Scientist: A lone tyrosine sits on a helix at the binding site of our target, a bacterial CRM domain-containing protein.

The target is MLNSKQRAYLMSLGSEEAPVLQIGKGGVTPETVVSAEEVFNRRELFKGSILKTCPDLPEVAADKLAARTHAELVKVIGRKFILHRPFKDEPKIVLPK

The starting minibinder is DEEEELEEEIIEIFEEMMIYFMLFDDEDFEDEEEAERGARGGRGRFTPEEFRRNKEYYRRIIRFFRDFLENGDLRLFLRFLQQ

Predicted starting complex, target first:
């Protein structure tokens, strides 16, 4: 779905952000999904982190959260990840073509 | 096309820089071996110490490149880098 230019653009937005959500000991739980949904009510993109206590590999945990929130997984780098989900009506993040 | 190939190369370099920046931005990053393993995937242009020392400089470069992806002519970006 994302081309390389679009992914680089989203990475540039996320790289400046501090992680706002951590996936920990329980992995991706219903509470984790609720937390991500609350972030997505205010933002179209956020960075999160996967704690060492998480039983899943970082790529797996990030994929699970993206799927369960209907978001795009932009990138996993080390134990950090960036998710993107545009607002339905007036997207604030406009992807380059 | 030469312009498309150049654009792809610039995007690749920028992605590598952002990967290093994200790996090394957090001073609490516990797994430097993981960070260096990720860095080996690139051309080796960047070091963890350079990013830690110069965080604000790299943030400005990232913002500048982002603006070029939105609206800019990549040739102007290349002139900036050649300075």
């Amino acid at each position: 779905m994302l081309n390389s230019k679009q992914r680089a653009y989203l990475m540039s937005l996320g790289s400046e952000e501090a992680p706002v959500l951590q996936i920990g000991k329980g992995g991706v739980t219903p509470e984790t999904v609720v937390s991500a949904e609350e972030v997505f009510n205010r933002r179209e993109l956020f960075k999160g982190s996967i704690l060492k206590t998480c039983p899943d590999l970082p790529e797996v945990a990030a994929d699970k959260l993206a799927a369960r929130t209907h978001a795009e997984l932009v990138k996993v780098i080390g134990r950090k990840f960036i998710l993107h989900r545009p607002f339905k009506d007036e997207p604030k993040i406009v992807l380059p073509k | 096309d030469e312009e498309e190939e150049l654009e792809e190369e610039i995007i690749e370099i920028f992605e590598e820089m952002m990967i290093y920046f994200m790996l090394f931005d957090d001073e609490d990053f516990e797994d430097e071996e993981e960070a260096e393993r990720g860095a080996r995937g690139g051309r080796g242009r960047f070091t963890p110490e350079e990013f830690r020392r110069n965080k604000e400089y790299y943030r400005r470069i990232i913002r500048f490149f982002r603006d070029f992806l939105e609206n800019g002519d990549l040739r102007l970006f290349l002139r900036f880098l050649q300075q």

Colleague: Every structure and effect here is computed, with no binding measurements behind it. Initially, binder helices 1 and 3 lie against the target helix bearing Tyr9, while binder Ile19, Met22 and Leu23 cover target Ile77 on a strand.

Scientist: All mutations are in the binder, and the start is our first reference. What about phenylalanine 14 to tyrosine, methionine 18 to threonine and aspartate 26 to tryptophan?

Colleague: The mutant greatly underperforms in silico, with no reliable placement. Met18 originally rests against target Ala8, Met11 and Ser12, and Asp26 pairs with target Lys80. Losing either reach or charge could matter.

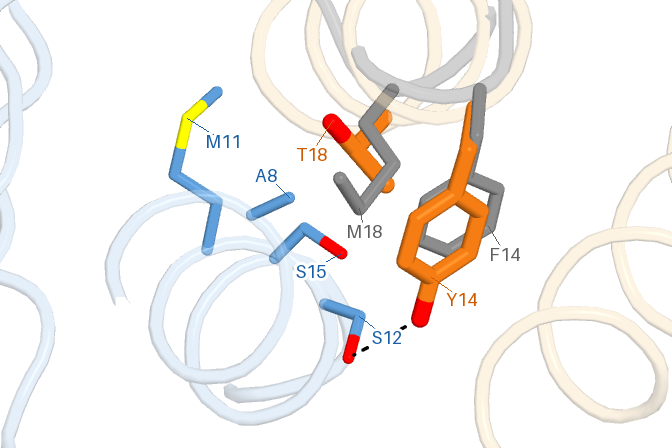
Methionine 18 to threonine and phenylalanine 14 to tyrosine (old gray, new orange), with target Ala8, Met11 and Ser12 (blue). These views use one predicted model apiece and draw its polar contacts as dashes; a bond that most other predictions lack is treated as absent in the text.

Scientist: Glutamate 30 to aspartate, with glycine 41 to arginine?

Colleague: Predicted binding is essentially unchanged, so the reference stays. The shorter acid loses its salt bridge to target Lys52, suggesting that pairing is dispensable. Arg41 finds no stable partner.

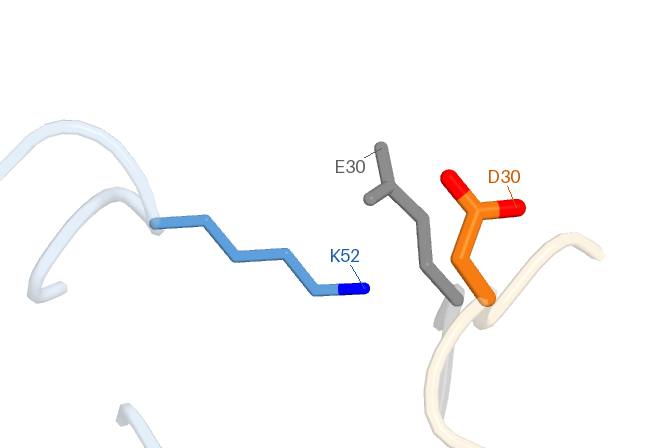
Glutamate 30 to aspartate, beside target Lys52.

Scientist: Aspartate 25 to glycine, lysine 55 to isoleucine, asparagine 71 to threonine and phenylalanine 80 to lysine?

Colleague: This mutant is superior by the score and becomes the reference. None of these positions holds onto the target, so the effect seems indirect. Binder Met22 gains target Lys80 and Phe81, binder Asp26 gains target Pro19, and binder Arg63 releases target Glu16.

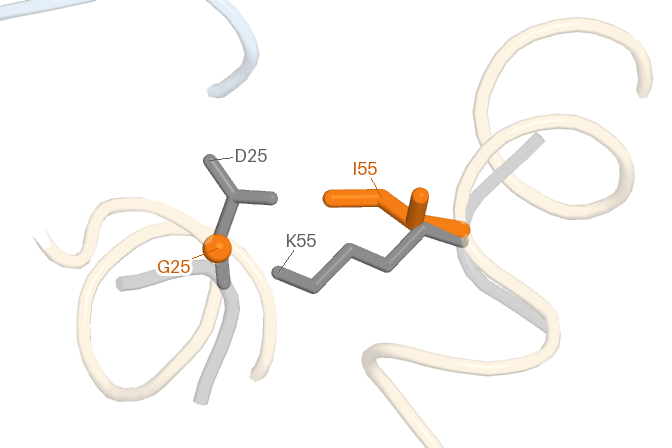
Aspartate 25 to glycine and lysine 55 to isoleucine, with no target residue nearby.

Scientist: Aspartate 26 to valine, aspartate 28 to lysine and arginine 66 to leucine?

Colleague: The calculation strongly disfavors them, leaving the complex uncertain. Arg66 lies along target Tyr9, Ser12 and Leu13, hydrogen-bonds to that serine's backbone and pairs with target Glu16. Leucine can supply neither polar interaction, which probably contributes.

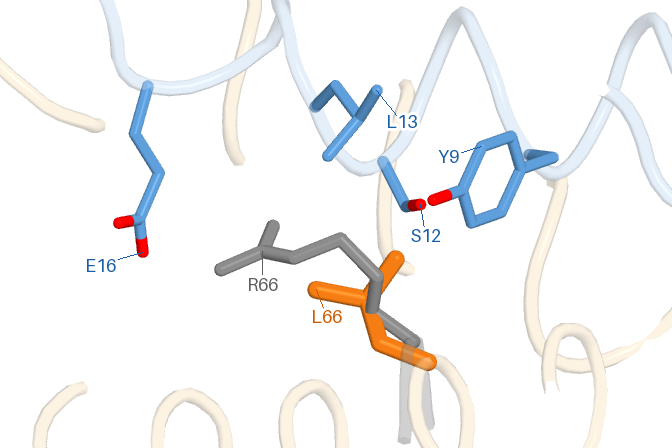
Arginine 66 to leucine, with target Tyr9, Ser12, Leu13 and Glu16.

Scientist: How about arginine 66 to glutamate and leucine 69 to arginine?

Colleague: Predicted binding is much weaker, without a dependable arrangement. Glu66 might repel target Glu16, while Arg69 would put positive charge where leucine fits against target Lys5, Ala8 and Tyr9.

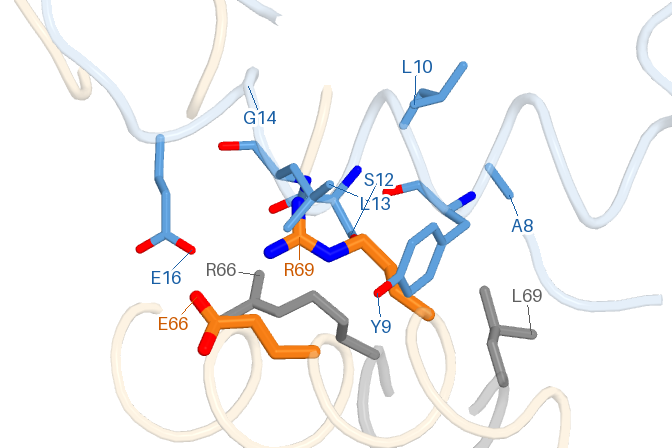
Leucine 69 to arginine and arginine 66 to glutamate, overlaid on the earlier pose with target Ala8, Tyr9 and Glu16.

Scientist: Glutamate 7 to aspartate, aspartate 26 to tyrosine and arginine 59 to glutamate?

Colleague: That is far inferior by the score, with docking unresolved. Glu7 pairs with target Lys5, and binder Arg59 with target Glu16; shortening one and reversing the other's charge could break both bridges. Tyr26 might also crowd target Pro19 and Lys80.

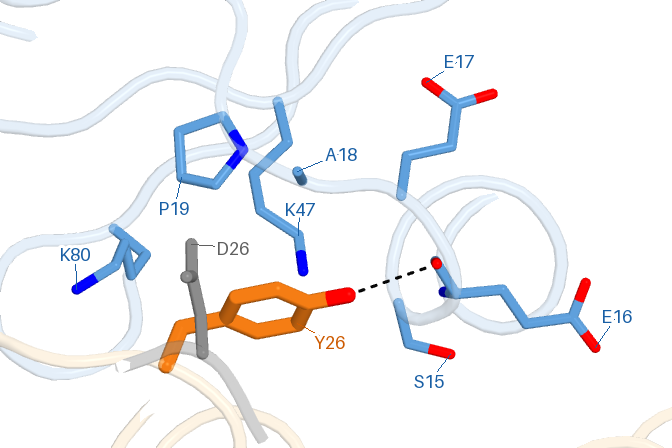
Aspartate 26 to tyrosine, near target Pro19, Lys47 and Lys80.

Scientist: Glutamate 30 to aspartate, glycine 42 to leucine and isoleucine 62 to leucine?

Colleague: The predicted effect is positive, and all three enter the reference. Leu62 keeps target Ser12 and also reaches target Glu16, perhaps because leucine branches farther from the backbone. Asp30 and Leu42 make no lasting contact, though their contribution cannot be excluded.

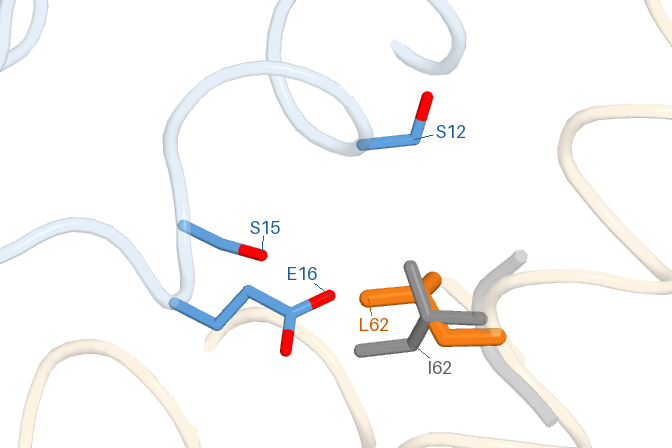
Isoleucine 62 to leucine, with target Ser12, Ser15 and Glu16.

Scientist: Phenylalanine 21 to leucine, methionine 22 to arginine, phenylalanine 65 to valine and leucine 69 to isoleucine?

Colleague: Together they underperform badly in silico, and no trustworthy complex emerges. All four original residues touch the target. Met22 nestles among target Ile77, Phe81 and Ile82, flanked by target Lys75 and Lys80, a greasy, positively edged patch that probably suits arginine poorly.

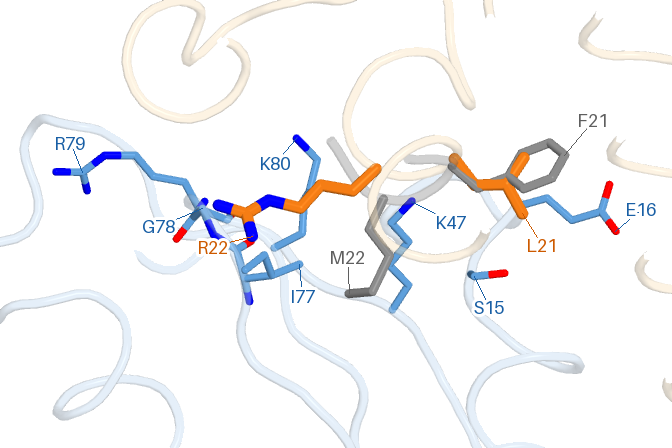
Methionine 22 to arginine and phenylalanine 21 to leucine, overlaid on the earlier pose with target Ser15, Ile77 and Lys80.

Scientist: What follows from glycine 38 to glutamate and arginine 43 to glycine?

Colleague: Predicted binding is stronger, making this the reference. Gly38 only grazes target Ile77, whereas glutamate has a side chain to lay against target Ile77 and Gly78. Binder Asp26 also gains a salt bridge to target Lys47. Gly43 has no regular partner but might relax its loop.

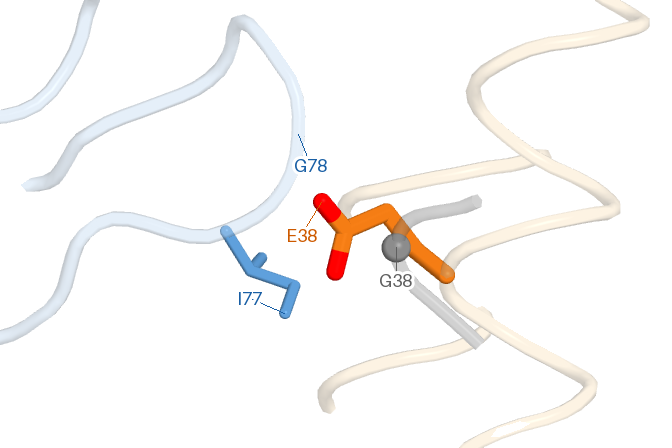
Glycine 38 to glutamate, beside target Ile77 and Gly78.

Scientist: Methionine 18 to glycine, phenylalanine 29 to glutamate and leucine 76 to glycine?

Colleague: The predicted effect is sharply negative. Met18 covers target Ala8, Met11, Ser12 and Ser15, a surface glycine hardly reaches. The other positions lie outside the interface, though both new glycines could destabilize their helices.

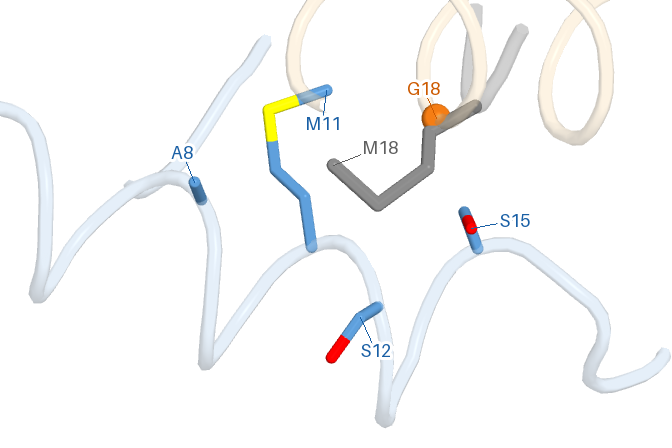
Methionine 18 to glycine, with target Ala8, Met11, Ser12 and Ser15.

Scientist: Leucine 23 to glutamate, aspartate 26 to proline, glutamate 34 to glutamine and phenylalanine 65 to glycine?

Colleague: This set is heavily disfavored by the calculation, which cannot place it reliably. It removes hydrophobic partners for target Ile77 and Ala8, plus the charges pairing with target Lys47 and Arg79. Any of those losses could contribute.

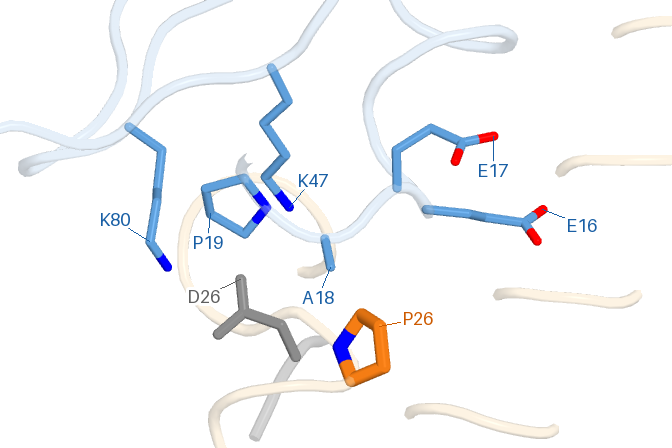
Aspartate 26 to proline, near target Pro19 and Lys47.

Scientist: Methionine 22 to phenylalanine, phenylalanine 46 to methionine and threonine 47 to serine?

Colleague: By the score, it is far inferior. Phe22 retains methionine's partners, and the other two positions remain outside the interface. Binder Met18, Ile19 and Asp26 lose target Ser15, Lys75 and Pro19 respectively. The rigid ring may shift the fit, but contacts explain this only partly.

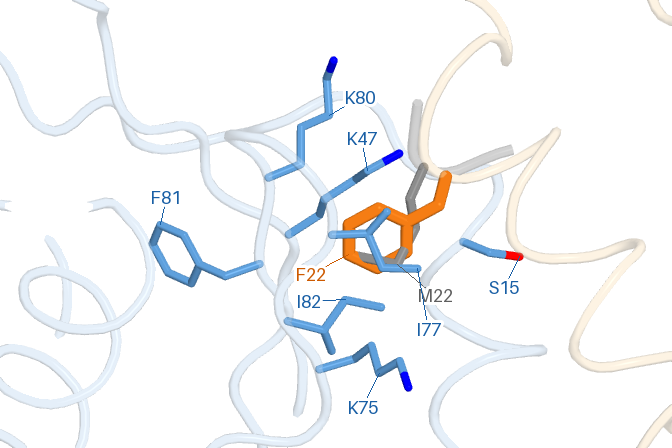
Methionine 22 to phenylalanine, among target Ile77, Phe81 and Ile82.

Scientist: And phenylalanine 29 to glutamate with glutamine 82 to alanine?

Colleague: The pair underperforms in silico. Neither position steadily touches the target, before or after. Binder Asp26 slips off target Pro19, but the cause is unclear.

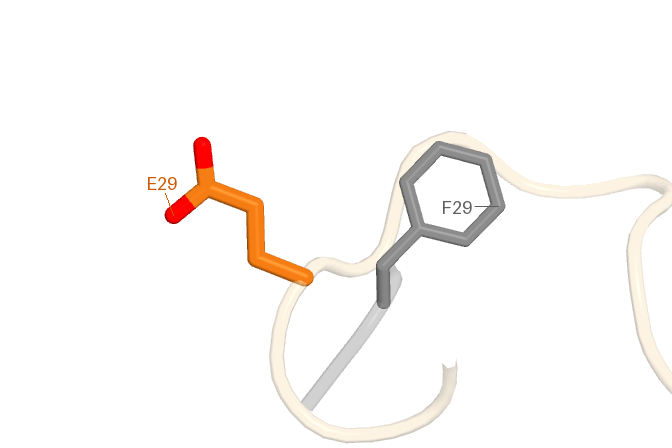
Phenylalanine 29 to glutamate, with no target residue nearby.

Scientist: Phenylalanine 21 to aspartate, arginine 59 to histidine and phenylalanine 65 to glutamine?

Colleague: Predicted binding is far weaker, and the geometry is uncertain. Phe21 leans on target Ser15 and Glu16, so aspartate could introduce repulsion just as that glutamate loses binder Arg59's charge. Target Ala8 also loses its aromatic cover from binder Phe65.

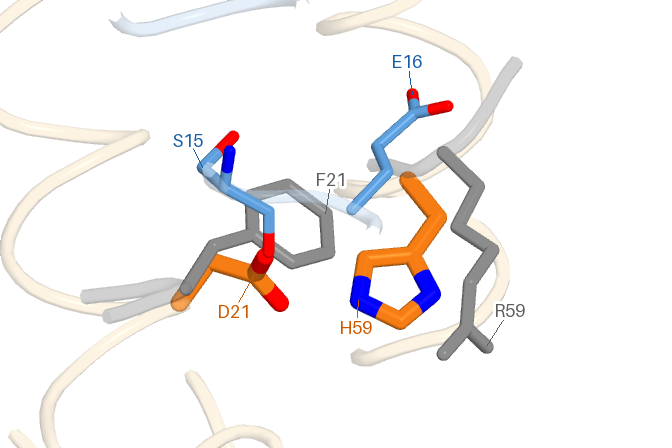
Phenylalanine 21 to aspartate and arginine 59 to histidine, with target Ser15 and Glu16.

Scientist: Aspartate 26 to alanine, aspartate 31 to asparagine and glutamate 34 to phenylalanine?

Colleague: They have a large negative predicted effect. Salt bridges to target Lys47, Lys52 and Arg79 disappear, and a new backbone hydrogen bond between binder Ala26 and target Glu16 apparently cannot compensate.

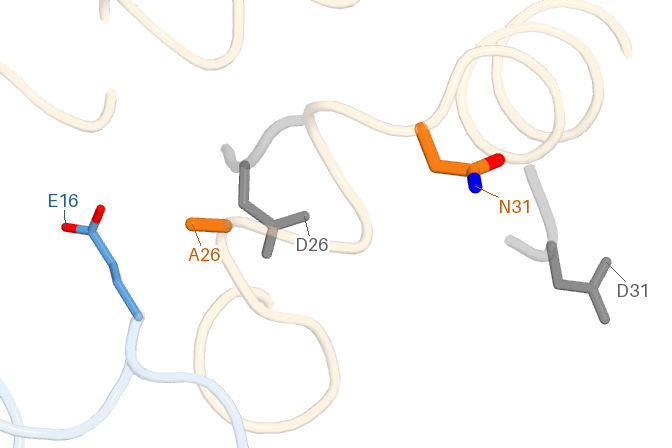
Aspartate 26 to alanine and aspartate 31 to asparagine, with target Glu16 and the old binder overlaid on the new pose.

Scientist: Leucine 23 to valine, aspartate 30 to proline, arginine 59 to histidine and arginine 66 to valine?

Colleague: In silico, the mutant underperforms by a wide margin. Val23 still meets target Ile77, but binder Val66 only brushes target Tyr9 and Ser12. Target Glu16 loses both arginine salt bridges, and a hydrogen bond from binder His59 is probably a poor substitute.

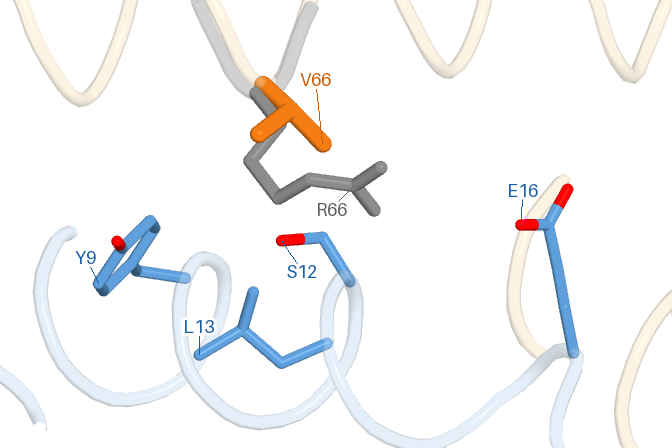
Arginine 66 to valine, with target Tyr9, Ser12 and Glu16.

Scientist: Aspartate 30 to proline, with glutamate 34 to lysine?

Colleague: The calculation disfavors it. Lys34 loses the bridge to target Arg79 and may be repelled by it. Proline might also reshape the loop, where binder Asp31 no longer rests against target Lys52.

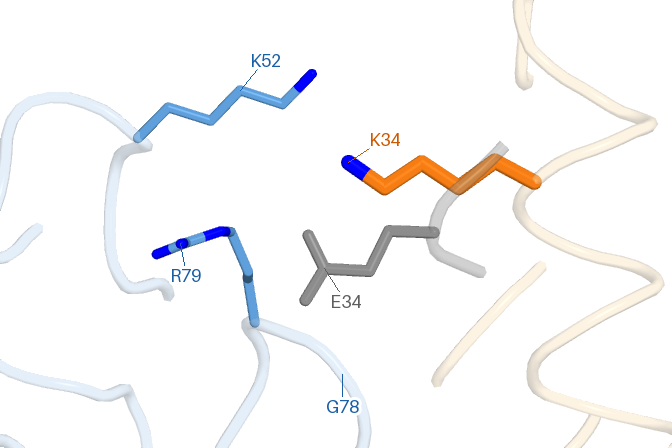
Glutamate 34 to lysine, near target Lys52 and Arg79.

Scientist: Isoleucine 11 to threonine, methionine 18 to tryptophan, arginine 59 to asparagine and leucine 69 to glutamate?

Colleague: Much weaker binding is predicted, with no convincing placement. Tryptophan may be too bulky for methionine's space, and asparagine cannot form a salt bridge with target Glu16. The other mutations make hydrophobic contacts around target Lys5 polar.

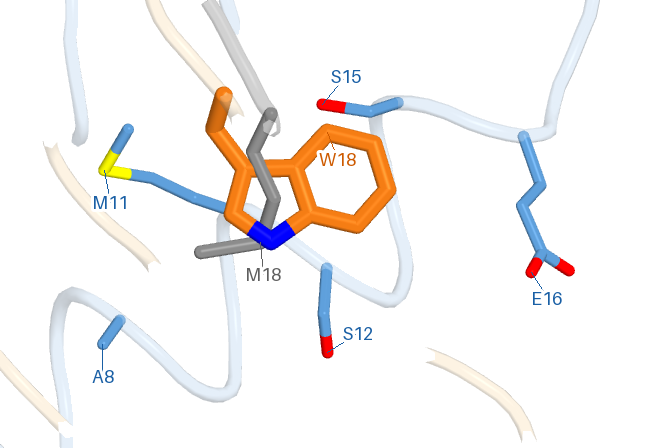
Methionine 18 to tryptophan, with target Ala8, Met11, Ser12 and Ser15.

Scientist: Which design is best overall?

Colleague: The reference that gains Glu38 and Gly43, which also carries Gly25, Asp30, Leu42, Ile55, Leu62, Thr71 and Lys80. It far outperforms the start in silico, with a confidently predicted interface.

Its sequence is DEEEELEEEIIEIFEEMMIYFMLFGDEDFDDEEEAEREARGLGGRFTPEEFRRNIEYYRRILRFFRDFLETGDLRLFLRKLQQ

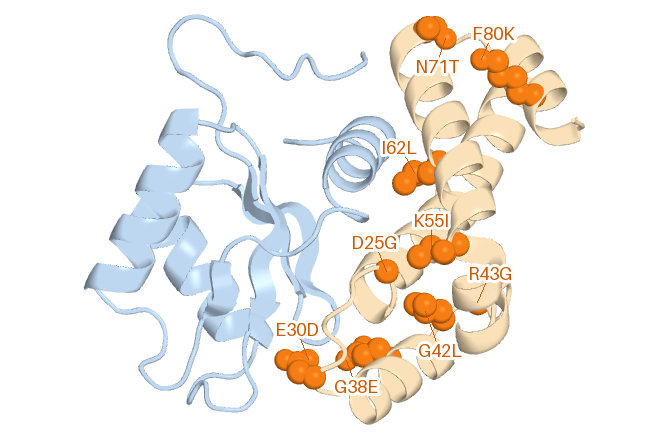
The final complex, with the target pale blue, the binder pale orange and side chains differing from the start as orange spheres.

Scientist: So what does this target want from a binder?

Colleague: The mutations come in groups, so individual roles are inferred. The predictions favor a hydrophobic center on the binder: flexible Met18 and Met22, aliphatic Ile19 and Leu23 over target Ile77, and binder Phe21, Leu62, Phe65 and Leu69 along the target helix.

Around that center, they favor matched charges. Binder Arg59 and Arg66 pair with target Glu16, while binder Arg66 and Glu70 also engage target Tyr9. Binder acids at 26, 31 and 34 meet target Lys47, Lys52 and Arg79, and binder Glu38 extends the packing to target Gly78.

They disfavor mutants that put charge into the hydrophobic center, markedly shrink or enlarge the methionines, or neutralize or reverse those paired charges.